Acylphosphatase and a Two-Helix Minibinder: Questions and Predictions on Interface Mutations

What is the target? It is a bacterial acylphosphatase, a small enzyme that hydrolyses acyl phosphates; the sequence used here may be one domain of a longer protein.

Target sequence: MTATWQIVVHGLVQGVGFRAACVVEARRIGLAGWVRNRRDGTVEAIAHGEAEQLLALCEWMRQGPPGAQVSSCDVDRTWVAELPLKGFEQRASI

Which part of it does the binder face? The site combines a loop containing target Gln14, Gly15 and Val16 with the helix that follows it, where Arg19, Ala20, Ala21 and Val24 are exposed. Around these lie Asn37, Arg39, Asp40 and Gly41, the Pro65 to Gly67 loop, Gln90 and Ser93. The surface is therefore mixed: positively charged at the two arginines, small and greasy along the helix, and rich in exposed backbone at the glycines.

What is the binder? It is a 63-residue minibinder that meets the target with two helices. In helix 1, binder Asp21 forms a salt bridge with target Arg19, while binder Ala20, Phe24, Leu25 and His28 lie along the loop and helix. In helix 2, binder Tyr50, Phe57 and Tyr61 cover the glycine-rich loop and the Arg39 region.

Starting sequence: MSEREREREYEILEALEDIADRLFLLYHGARRGGRRRDAEEIEELMKRFYRYAGEYFRRYYRA

In silico complex, binder last:
């Protein structure tokens, strides 16, 4: 059964290649969705797939790429996607 | 902070983010290609870049 999760990481997570790394990792896992930076300094991912895939991405995001220092990871497992999600991409920062 | 100052800082932030993303992709490509020496060199550049970018982001988000 597939689901859509919102995953938000806090810490030293911007300026460290997190978005590019997240795209690579999410595509490797096989998830659809997107990742972006937010004005509050966080990195936000919306990911859709099987629970095991979503857990794998969360585990990876708690580590991040080399240079990241993730202090916390917030997950909303009740996210409702408004549009069909195909592939995994980087989106414009907000 | 003035509107002009805010726009300039946003531009700097986005440029730093673009550079960070590009460095990671180069690093990732070198690792996948088995180019160990290249990957190590790029990793050192990433460490240097992240140190300076971290100083900028720390200033930005403290303000």
């Amino acid at each position: 059964m597939t689901a859509t999760w919102q995953i938000v990481v806090h810490g030293l997570v911007q300026g460290v290649g997190f978005r590019a790394a997240c795209v690579v990792e999410a595509r490797r896992i096989g998830l659809a969705g997107w990742v972006r930076n937010r004005r509050d300094g966080t990195v936000e991912a919306i990911a859709h797939g099987e629970a095991e895939q979503l857990l794998a991405l969360c585990e990876w995001m708690r580590q991040g790429p080399p240079g990241a220092q993730v202090s916390s990871c917030d997950v909303d497992r009740t996210w409702v996607a408004e549009l069909p999600l195909k592939g995994f991409e980087q989106r414009a920062s907000i | 902070m003035s509107e002009r100052e805010r726009e300039r800082e946003y531009e700097i932030l986005e440029a730093l983010e673009d550079i960070a993303d590009r460095l990671f992709l180069l690093y990732h490509g070198a690792r996948r290609g088995g180019r160990r020496r290249d990957a190590e060199e790029i990793e050192e550049l990433m460490k240097r870049f992240y140190r300076y970018a971290g100083e900028y982001f720390r200033r930005y988000y403290r303000a």

Are these results measured? No. Every structure and every outcome below is computed, and none comes from a binding experiment.

1. Does the M46Y variant bind the target less well than the working design, which is at this point the starting sequence? Prediction: Yes, less well. Binder Met46 lies in helix 2, at the edge of the interface, where it makes only slight contact with target Pro66. With Tyr46 the model does not settle on a reliable placement, so its new contacts cannot be read. One possible reason is that a larger, more polar side chain is poorly accommodated at this edge. The working design keeps Met46.

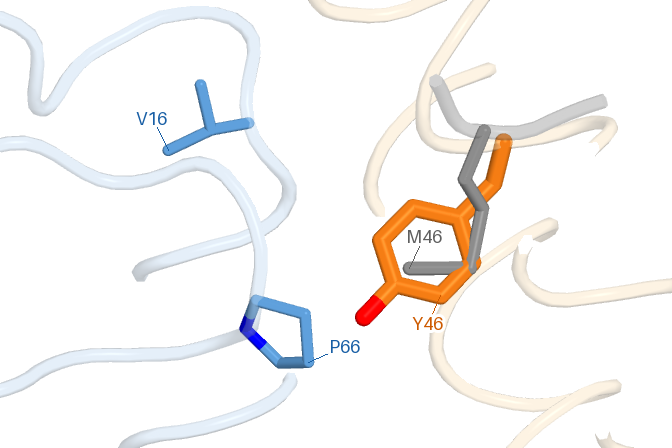
Close-up of M46Y near target Val16 and Pro66, with the old side chain in gray, the new one in orange and the target's residues in blue. In every panel, a dashed line is a polar contact in that particular model; the text follows the consensus of the predictions, so the two can differ.

2. Explain whether the E17S + F24Y + Y61F variant gains or loses affinity for the target compared with the working design. Prediction: It gains affinity, by a large margin. In helix 1, Ser17 keeps the hydrogen bonds of binder Glu17 to target Asn37 and the Gly15 backbone, but gives up its packing on Gln14. Tyr24 still covers target Ala20 and Ala21, though no longer Pro65. In helix 2, Phe61 loses a hydrogen bond to the Arg39 backbone yet still packs on Arg39, Asp40 and Gly41. The contacts shrink slightly, so they do not explain the gain, and the three mutations cannot be credited separately. All three enter the working design.

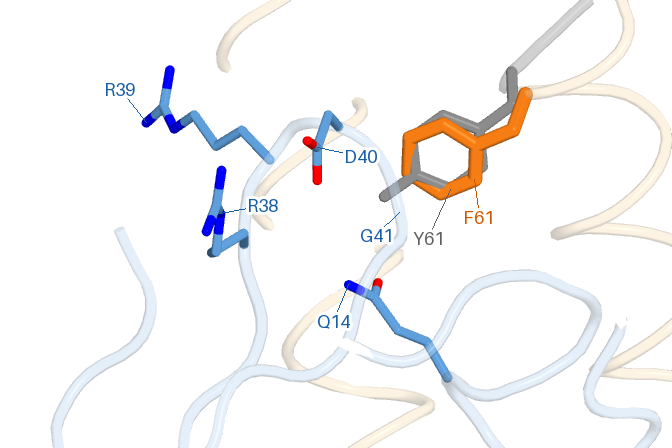
Close-up of Y61F with target Gln14, Arg38, Arg39, Asp40 and Gly41.

3. Would ordering Y10R + A20L + D21Y give a better binder than the working design? Prediction: No, a much worse binder. All three positions are in helix 1. Before the change, binder Tyr10 packs on target Arg39, binder Ala20 sits against Gly15 and Val16, and binder Asp21 holds Arg19 by a salt bridge while bonding to the Ala20 backbone. The variant has no trustworthy pose, so its contacts are unknown. A likely contributor is charge, since Tyr21 cannot replace the salt bridge, but the mutations are not separated. None is kept.

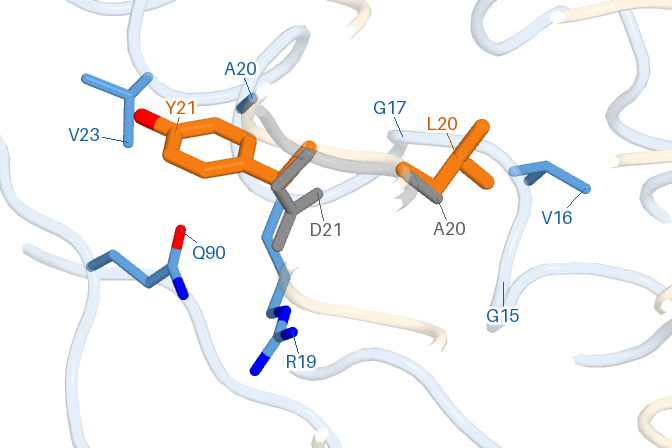
Close-up of D21Y and A20L, laid onto the earlier design's pose, with target Gly15, Val16, Gly17, Arg19, Ala20, Val23 and Gln90.

4. Should E14Y + A20F + D21E be considered a gain-of-binding variant? Prediction: No, it loses binding, and heavily. These are again helix 1 positions. In the working design, binder Glu14 pairs with target Arg19 and hydrogen-bonds to Ser93, Ala20 fits against Gly15 and Val16, and Asp21 also grips Arg19. The variant's placement is too uncertain to show what replaces these contacts. Tyr14 carries no negative charge for Arg19, which may contribute, although the share of each mutation stays open. The working design is unchanged.

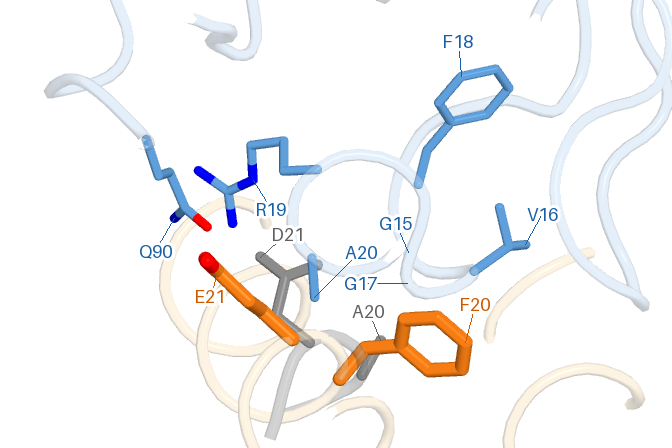
Close-up of D21E and A20F, laid onto the earlier design's pose, with target Gly15, Val16, Gly17, Phe18, Arg19, Ala20 and Gln90.

5. Does the Y24W + H28V + F57Y variant bind the target less well than the working design? Prediction: Yes, less well. In helix 1, Trp24 keeps the contacts of binder Tyr24 with target Ala20 and Ala21 and adds Pro65 and Pro66, whereas Val28 loses the packing of His28 on Val24. In helix 2, Tyr57 exchanges the packing of Phe57 on Gln14 and Gly15 for Leu12 and Gln14, with hydrogen bonds to the Gly11 and Gly41 backbones. Binder Tyr50 also loses its bond to the Val16 backbone. Valine's smaller size may explain the gap at Val24, but the overall loss belongs to the set. The mutations are dropped.

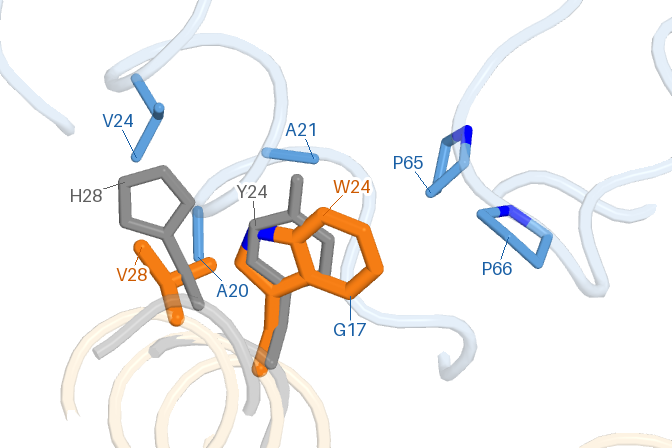
Close-up of Y24W and H28V with target Gly17, Ala20, Ala21, Val24, Pro65 and Pro66.

6. Explain whether the Y10F + F49Y + F57L variant gains or loses affinity for the target compared with the working design. Prediction: It loses affinity. Phe10, in helix 1, still packs on target Arg39 as binder Tyr10 does. In helix 2, Phe49 only grazes Gly15, and Tyr49 makes no lasting contact. Leu57 retains the packing of Phe57 on Gln14 but not on Gly15, perhaps because it lacks the flat aromatic ring. That is the clearest change in contacts, though not proof that this mutation causes the loss. The working design stands.

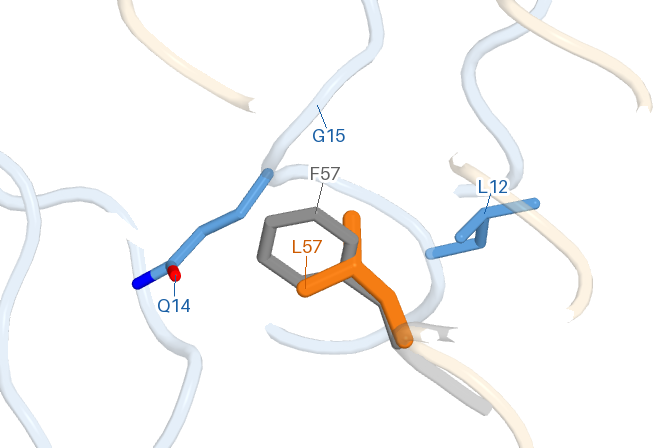
Close-up of F57L with target Leu12, Gln14 and Gly15.

7. Would ordering Y50S give a better binder than the working design? Prediction: No, an equivalent binder. Binder Tyr50, in helix 2, packs on target Val16 and hydrogen-bonds to its backbone. Ser50 loses that bond but still touches Val16 and reaches Gly67, while binder Tyr24 picks up a contact with Val24. These small gains may offset the loss of the aromatic ring, so neither the ring nor its hydrogen bond looks essential here. With no predicted advantage, the mutation is not adopted.

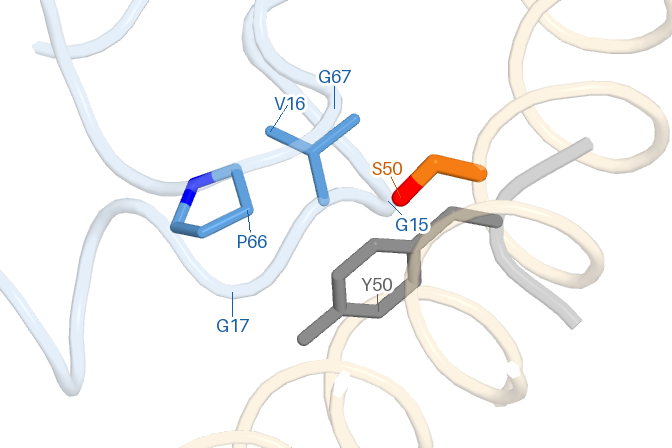
Close-up of Y50S with target Gly15, Val16, Gly17, Pro66 and Gly67.

8. Should E14Y be considered a gain-of-binding variant? Prediction: No, it loses binding. Here the helix 1 mutation is tested alone. Binder Glu14 has a salt bridge with target Arg19 and a hydrogen bond to Ser93; Tyr14 merely packs on Ser93. The backbone of binder Ser17 gains a hydrogen bond to Arg19, but this does not make up the difference. The simplest inference is that a neutral ring cannot replace an acid beside an arginine. Glu14 remains in the working design.

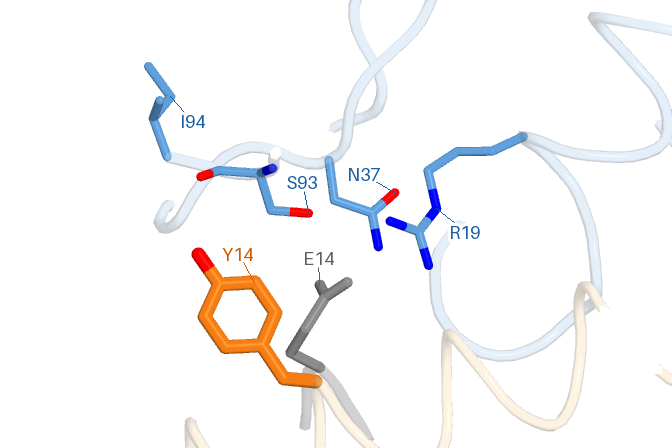
Close-up of E14Y with target Arg19, Asn37, Ser93 and Ile94.

9. Does the D21E + A53S + F57H variant bind the target less well than the working design? Prediction: Yes, less well. In helix 1, Glu21 keeps the salt bridge of binder Asp21 with target Arg19 and the packing on Arg19 and Ala20, and it adds contacts with Gly17 and the Arg19 backbone. In helix 2, Ser53 gains a hydrogen bond to the Gly15 backbone, and His57 packs on Gln14 and Gly15 just as Phe57 does. Elsewhere, binder Glu14 loses its salt bridge with Arg19 and Tyr50 its bond to Val16. Those losses may outweigh the local gains, but no single mutation can be blamed. The working design does not change.

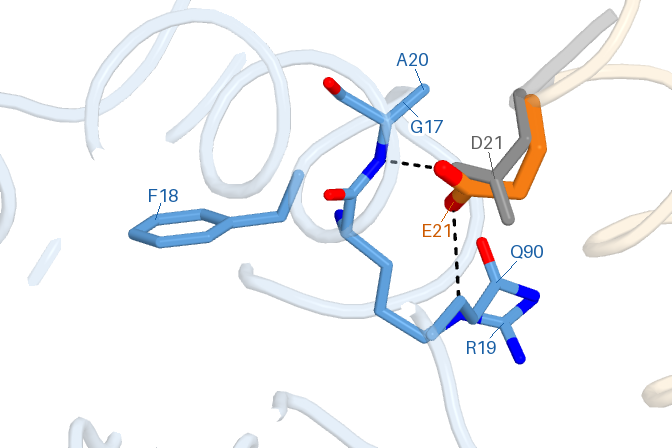
Close-up of D21E with target Gly17, Phe18, Arg19, Ala20 and Gln90.

10. Explain whether the Y24F variant gains or loses affinity for the target compared with the working design. Prediction: Neither; affinity is conserved. Binder Tyr24 sits in helix 1 against target Ala20 and Ala21, and Phe24 packs on the same two residues. The two side chains differ only by a hydroxyl, which makes no hydrogen bond to the target in the model, so the aromatic ring probably does the work. Tyr24 is retained.

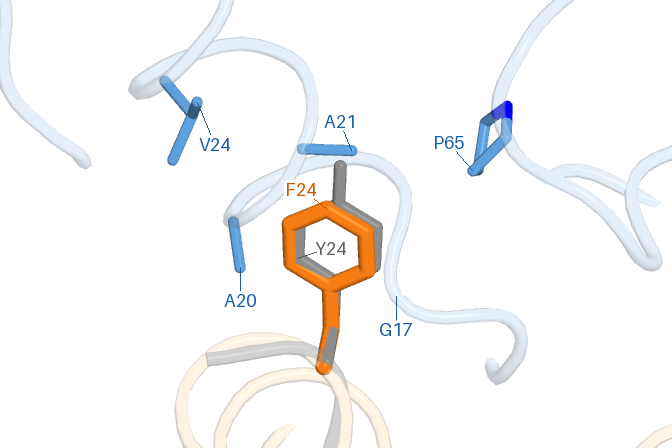
Close-up of Y24F with target Gly17, Ala20, Ala21, Val24 and Pro65.

11. Would ordering Y24R + G54S + F57K give a better binder than the working design? Prediction: No, a much worse binder. Binder Tyr24 covers target Ala20 and Ala21 from helix 1; in helix 2, Gly54 lightly touches Leu12 and Phe57 packs on Gln14 and Gly15. No dependable pose emerges for the variant, so the new contacts cannot be described. Two aromatic rings give way to positively charged chains, which probably suit the small, nonpolar surface of the alanines poorly. The effects of the three mutations remain unseparated, and all are discarded.

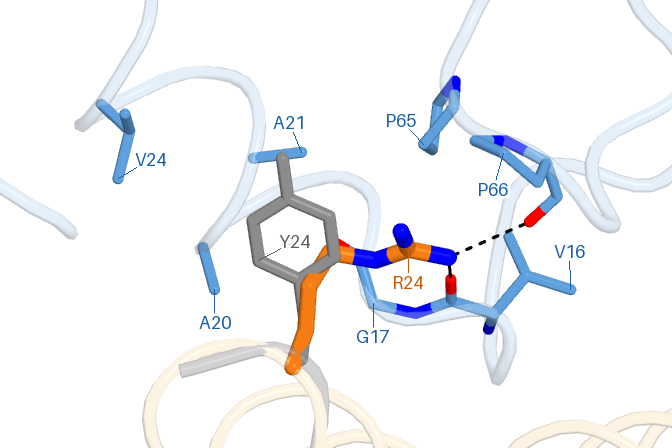
Close-up of Y24R with target Val16, Gly17, Ala20, Ala21, Val24, Pro65 and Pro66.

12. Should Y60L be considered a gain-of-binding variant? Prediction: Yes, it gains binding. Binder residue 60 lies in helix 2 and has no steady contact with the target, either as Tyr or as Leu. The differences appear nearby: binder Ala53 now packs on target Gly15, and Phe57 moves from Gly15 to Gly11 and Leu12. The effect must therefore be indirect, perhaps through a small shift of the helix, though the contacts do not establish this. Y60L joins the working design.

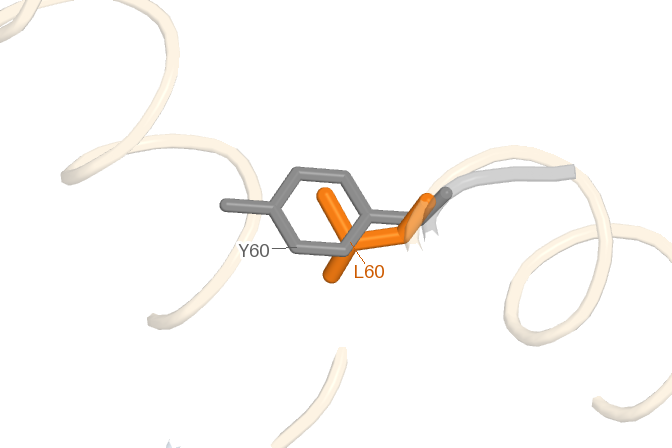
Close-up of Y60L, where no target residue is close enough to be drawn.

13. Does the Y50L variant bind the target less well than the working design? Prediction: Yes, less well. Leu50 in helix 2 still packs on target Val16, as binder Tyr50 does, but cannot form the hydrogen bond to the Val16 backbone. Binder Ala53 also loses its packing on Gly15. The missing bond alone is a weak explanation, because Ser50 lost it too with no predicted penalty; the lost Ala53 contact may matter more. Tyr50 stays for now.

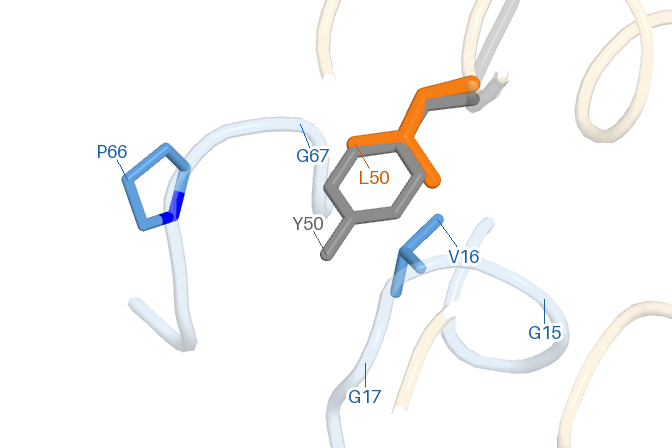
Close-up of Y50L with target Gly15, Val16, Gly17, Pro66 and Gly67.

14. Explain whether the A53L variant gains or loses affinity for the target compared with the working design. Prediction: It loses affinity, by a large margin. Binder Ala53 packs on target Gly15 from helix 2, and Leu53 still does. The damage shows in helix 1, where Tyr10 loses a hydrogen bond to the Arg39 backbone, Ser17 its bond to Asn37, and Asp18 its salt bridge with Arg19. A plausible reading is that leucine is too bulky here and disturbs how the helices sit. Ala53 is kept.

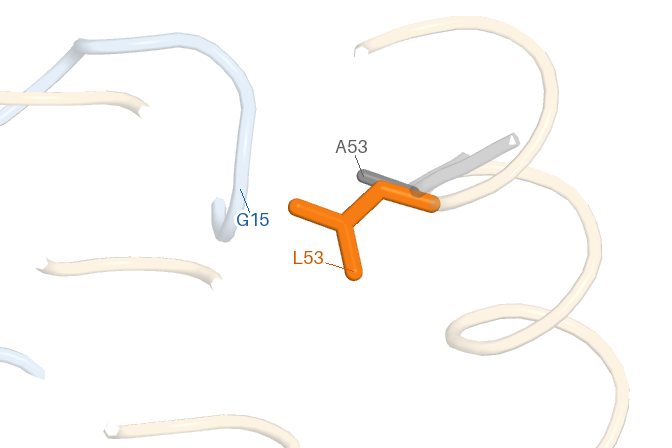
Close-up of A53L with target Gly15.

15. Would ordering F49T + Y50R + G54A give a better binder than the working design? Prediction: Yes, a better binder. All three mutations are in helix 2. Thr49 has no steady contact, where binder Phe49 barely met target Gly15. Arg50 gives up the hydrogen bond of Tyr50 to the Val16 backbone but packs on Val16 and Gly67. Ala54 packs on Leu12, which Gly54 only brushed, plausibly because it adds a small nonpolar group. In helix 1, Glu14 gains a hydrogen bond to Asn37 and Asp21 one to Gln90. The credit belongs to the combination, which becomes the working design.

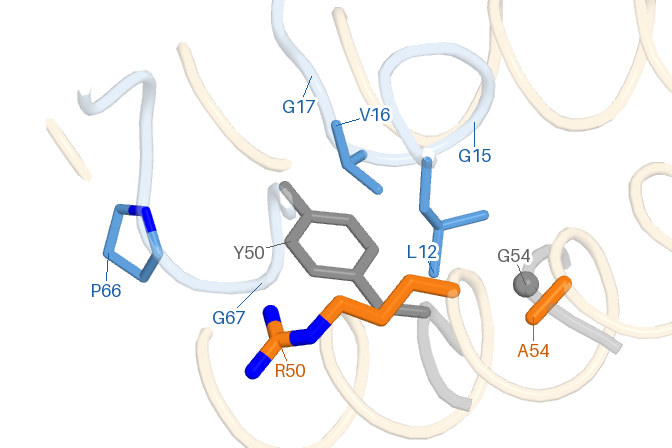
Close-up of Y50R and G54A with target Leu12, Gly15, Val16, Gly17, Pro66 and Gly67.

16. Should A20P + Y24F + A54P be considered a gain-of-binding variant? Prediction: No, it loses binding, and severely. Local packing largely survives: Pro20 in helix 1 stays on target Gly15 and Val16, Phe24 covers Ala20, Ala21 and Val24, and Pro54 in helix 2 still meets Leu12. However, binder Ser17 loses its bond to the Gly15 backbone, Asp21 its bond to Gln90, and Arg50 its packing on Val16. Proline generally disrupts helices, and Y24F was neutral when tested alone, so the prolines are the likelier cause, though they are not tested apart. The working design is untouched.

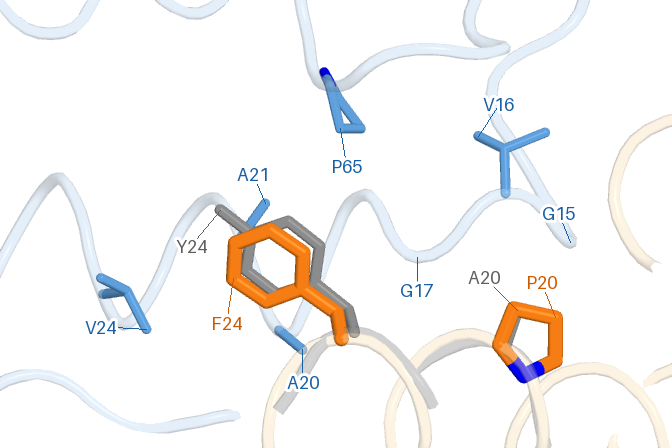
Close-up of Y24F and A20P with target Gly15, Val16, Gly17, Ala20, Ala21, Val24 and Pro65.

17. Does the Y24F variant, now made in the updated background, bind the target less well than the working design? Prediction: No, just as well. As before, both binder Tyr24 and Phe24 pack on target Ala20 and Ala21 from helix 1. The repeat supports the earlier inference that this spot needs an aromatic ring more than a hydroxyl. Tyr24 remains in place.

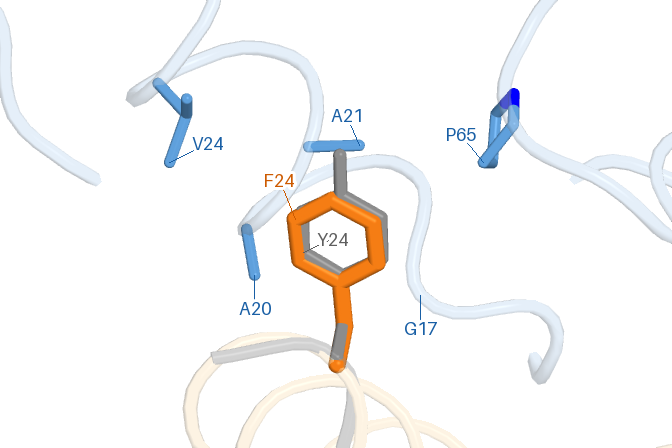
Close-up of Y24F in the updated background, with target Gly17, Ala20, Ala21, Val24 and Pro65.

Which design is the overall best? It is the one formed by variant 15, which carries E17S, F24Y, F49T, Y50R, G54A, Y60L and Y61F relative to the start. It is predicted to bind far better than the starting sequence.

Final sequence: MSEREREREYEILEALSDIADRLYLLYHGARRGGRRRDAEEIEELMKRTRRYAAEYFRRLFRA

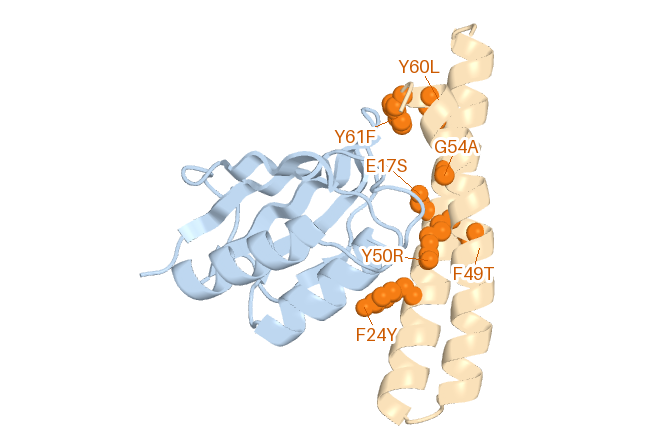
The whole final complex, with the target in pale blue, the binder in pale orange and the side chains that differ from the start shown as orange spheres.

What does this target want from a binder? The predictions favor acids facing target Arg19. In the final model, binder Glu14, Asp18 and Asp21 all form salt bridges with it, while Glu7 pairs with Arg39. Glu14 has the clearest support, because replacing it with Tyr alone is predicted to weaken binding. Asp21 changed only in losing combinations, so its case is less certain.

Where should side chains stay small? Binder Ala53, beside target Gly15, is the firmest example, since Leu alone is predicted to be very costly. Binder Ala20 probably belongs here too, although Leu, Phe and Pro were each tried there only with other mutations. Ala54 suits Leu12 in the final model, and proline in either helix is best avoided.

Where do rings help? Tyr and Phe are interchangeable at binder position 24, over target Ala20 and Ala21; Arg and Trp appeared there only in losing sets. Phe57 and Phe61 pack along the glycines and the Arg39 region, and every set that replaced Phe57 is predicted to be worse.

What remains open? Binder position 50 tolerates Ser and accepts Arg within an improved set, but Leu is disfavored. Ser17 keeps a useful bond to the Gly15 backbone, though its own share of the gain is unknown. Finally, Y60L shows that a residue without target contact can still matter, so the predictions favor looking beyond the interface itself.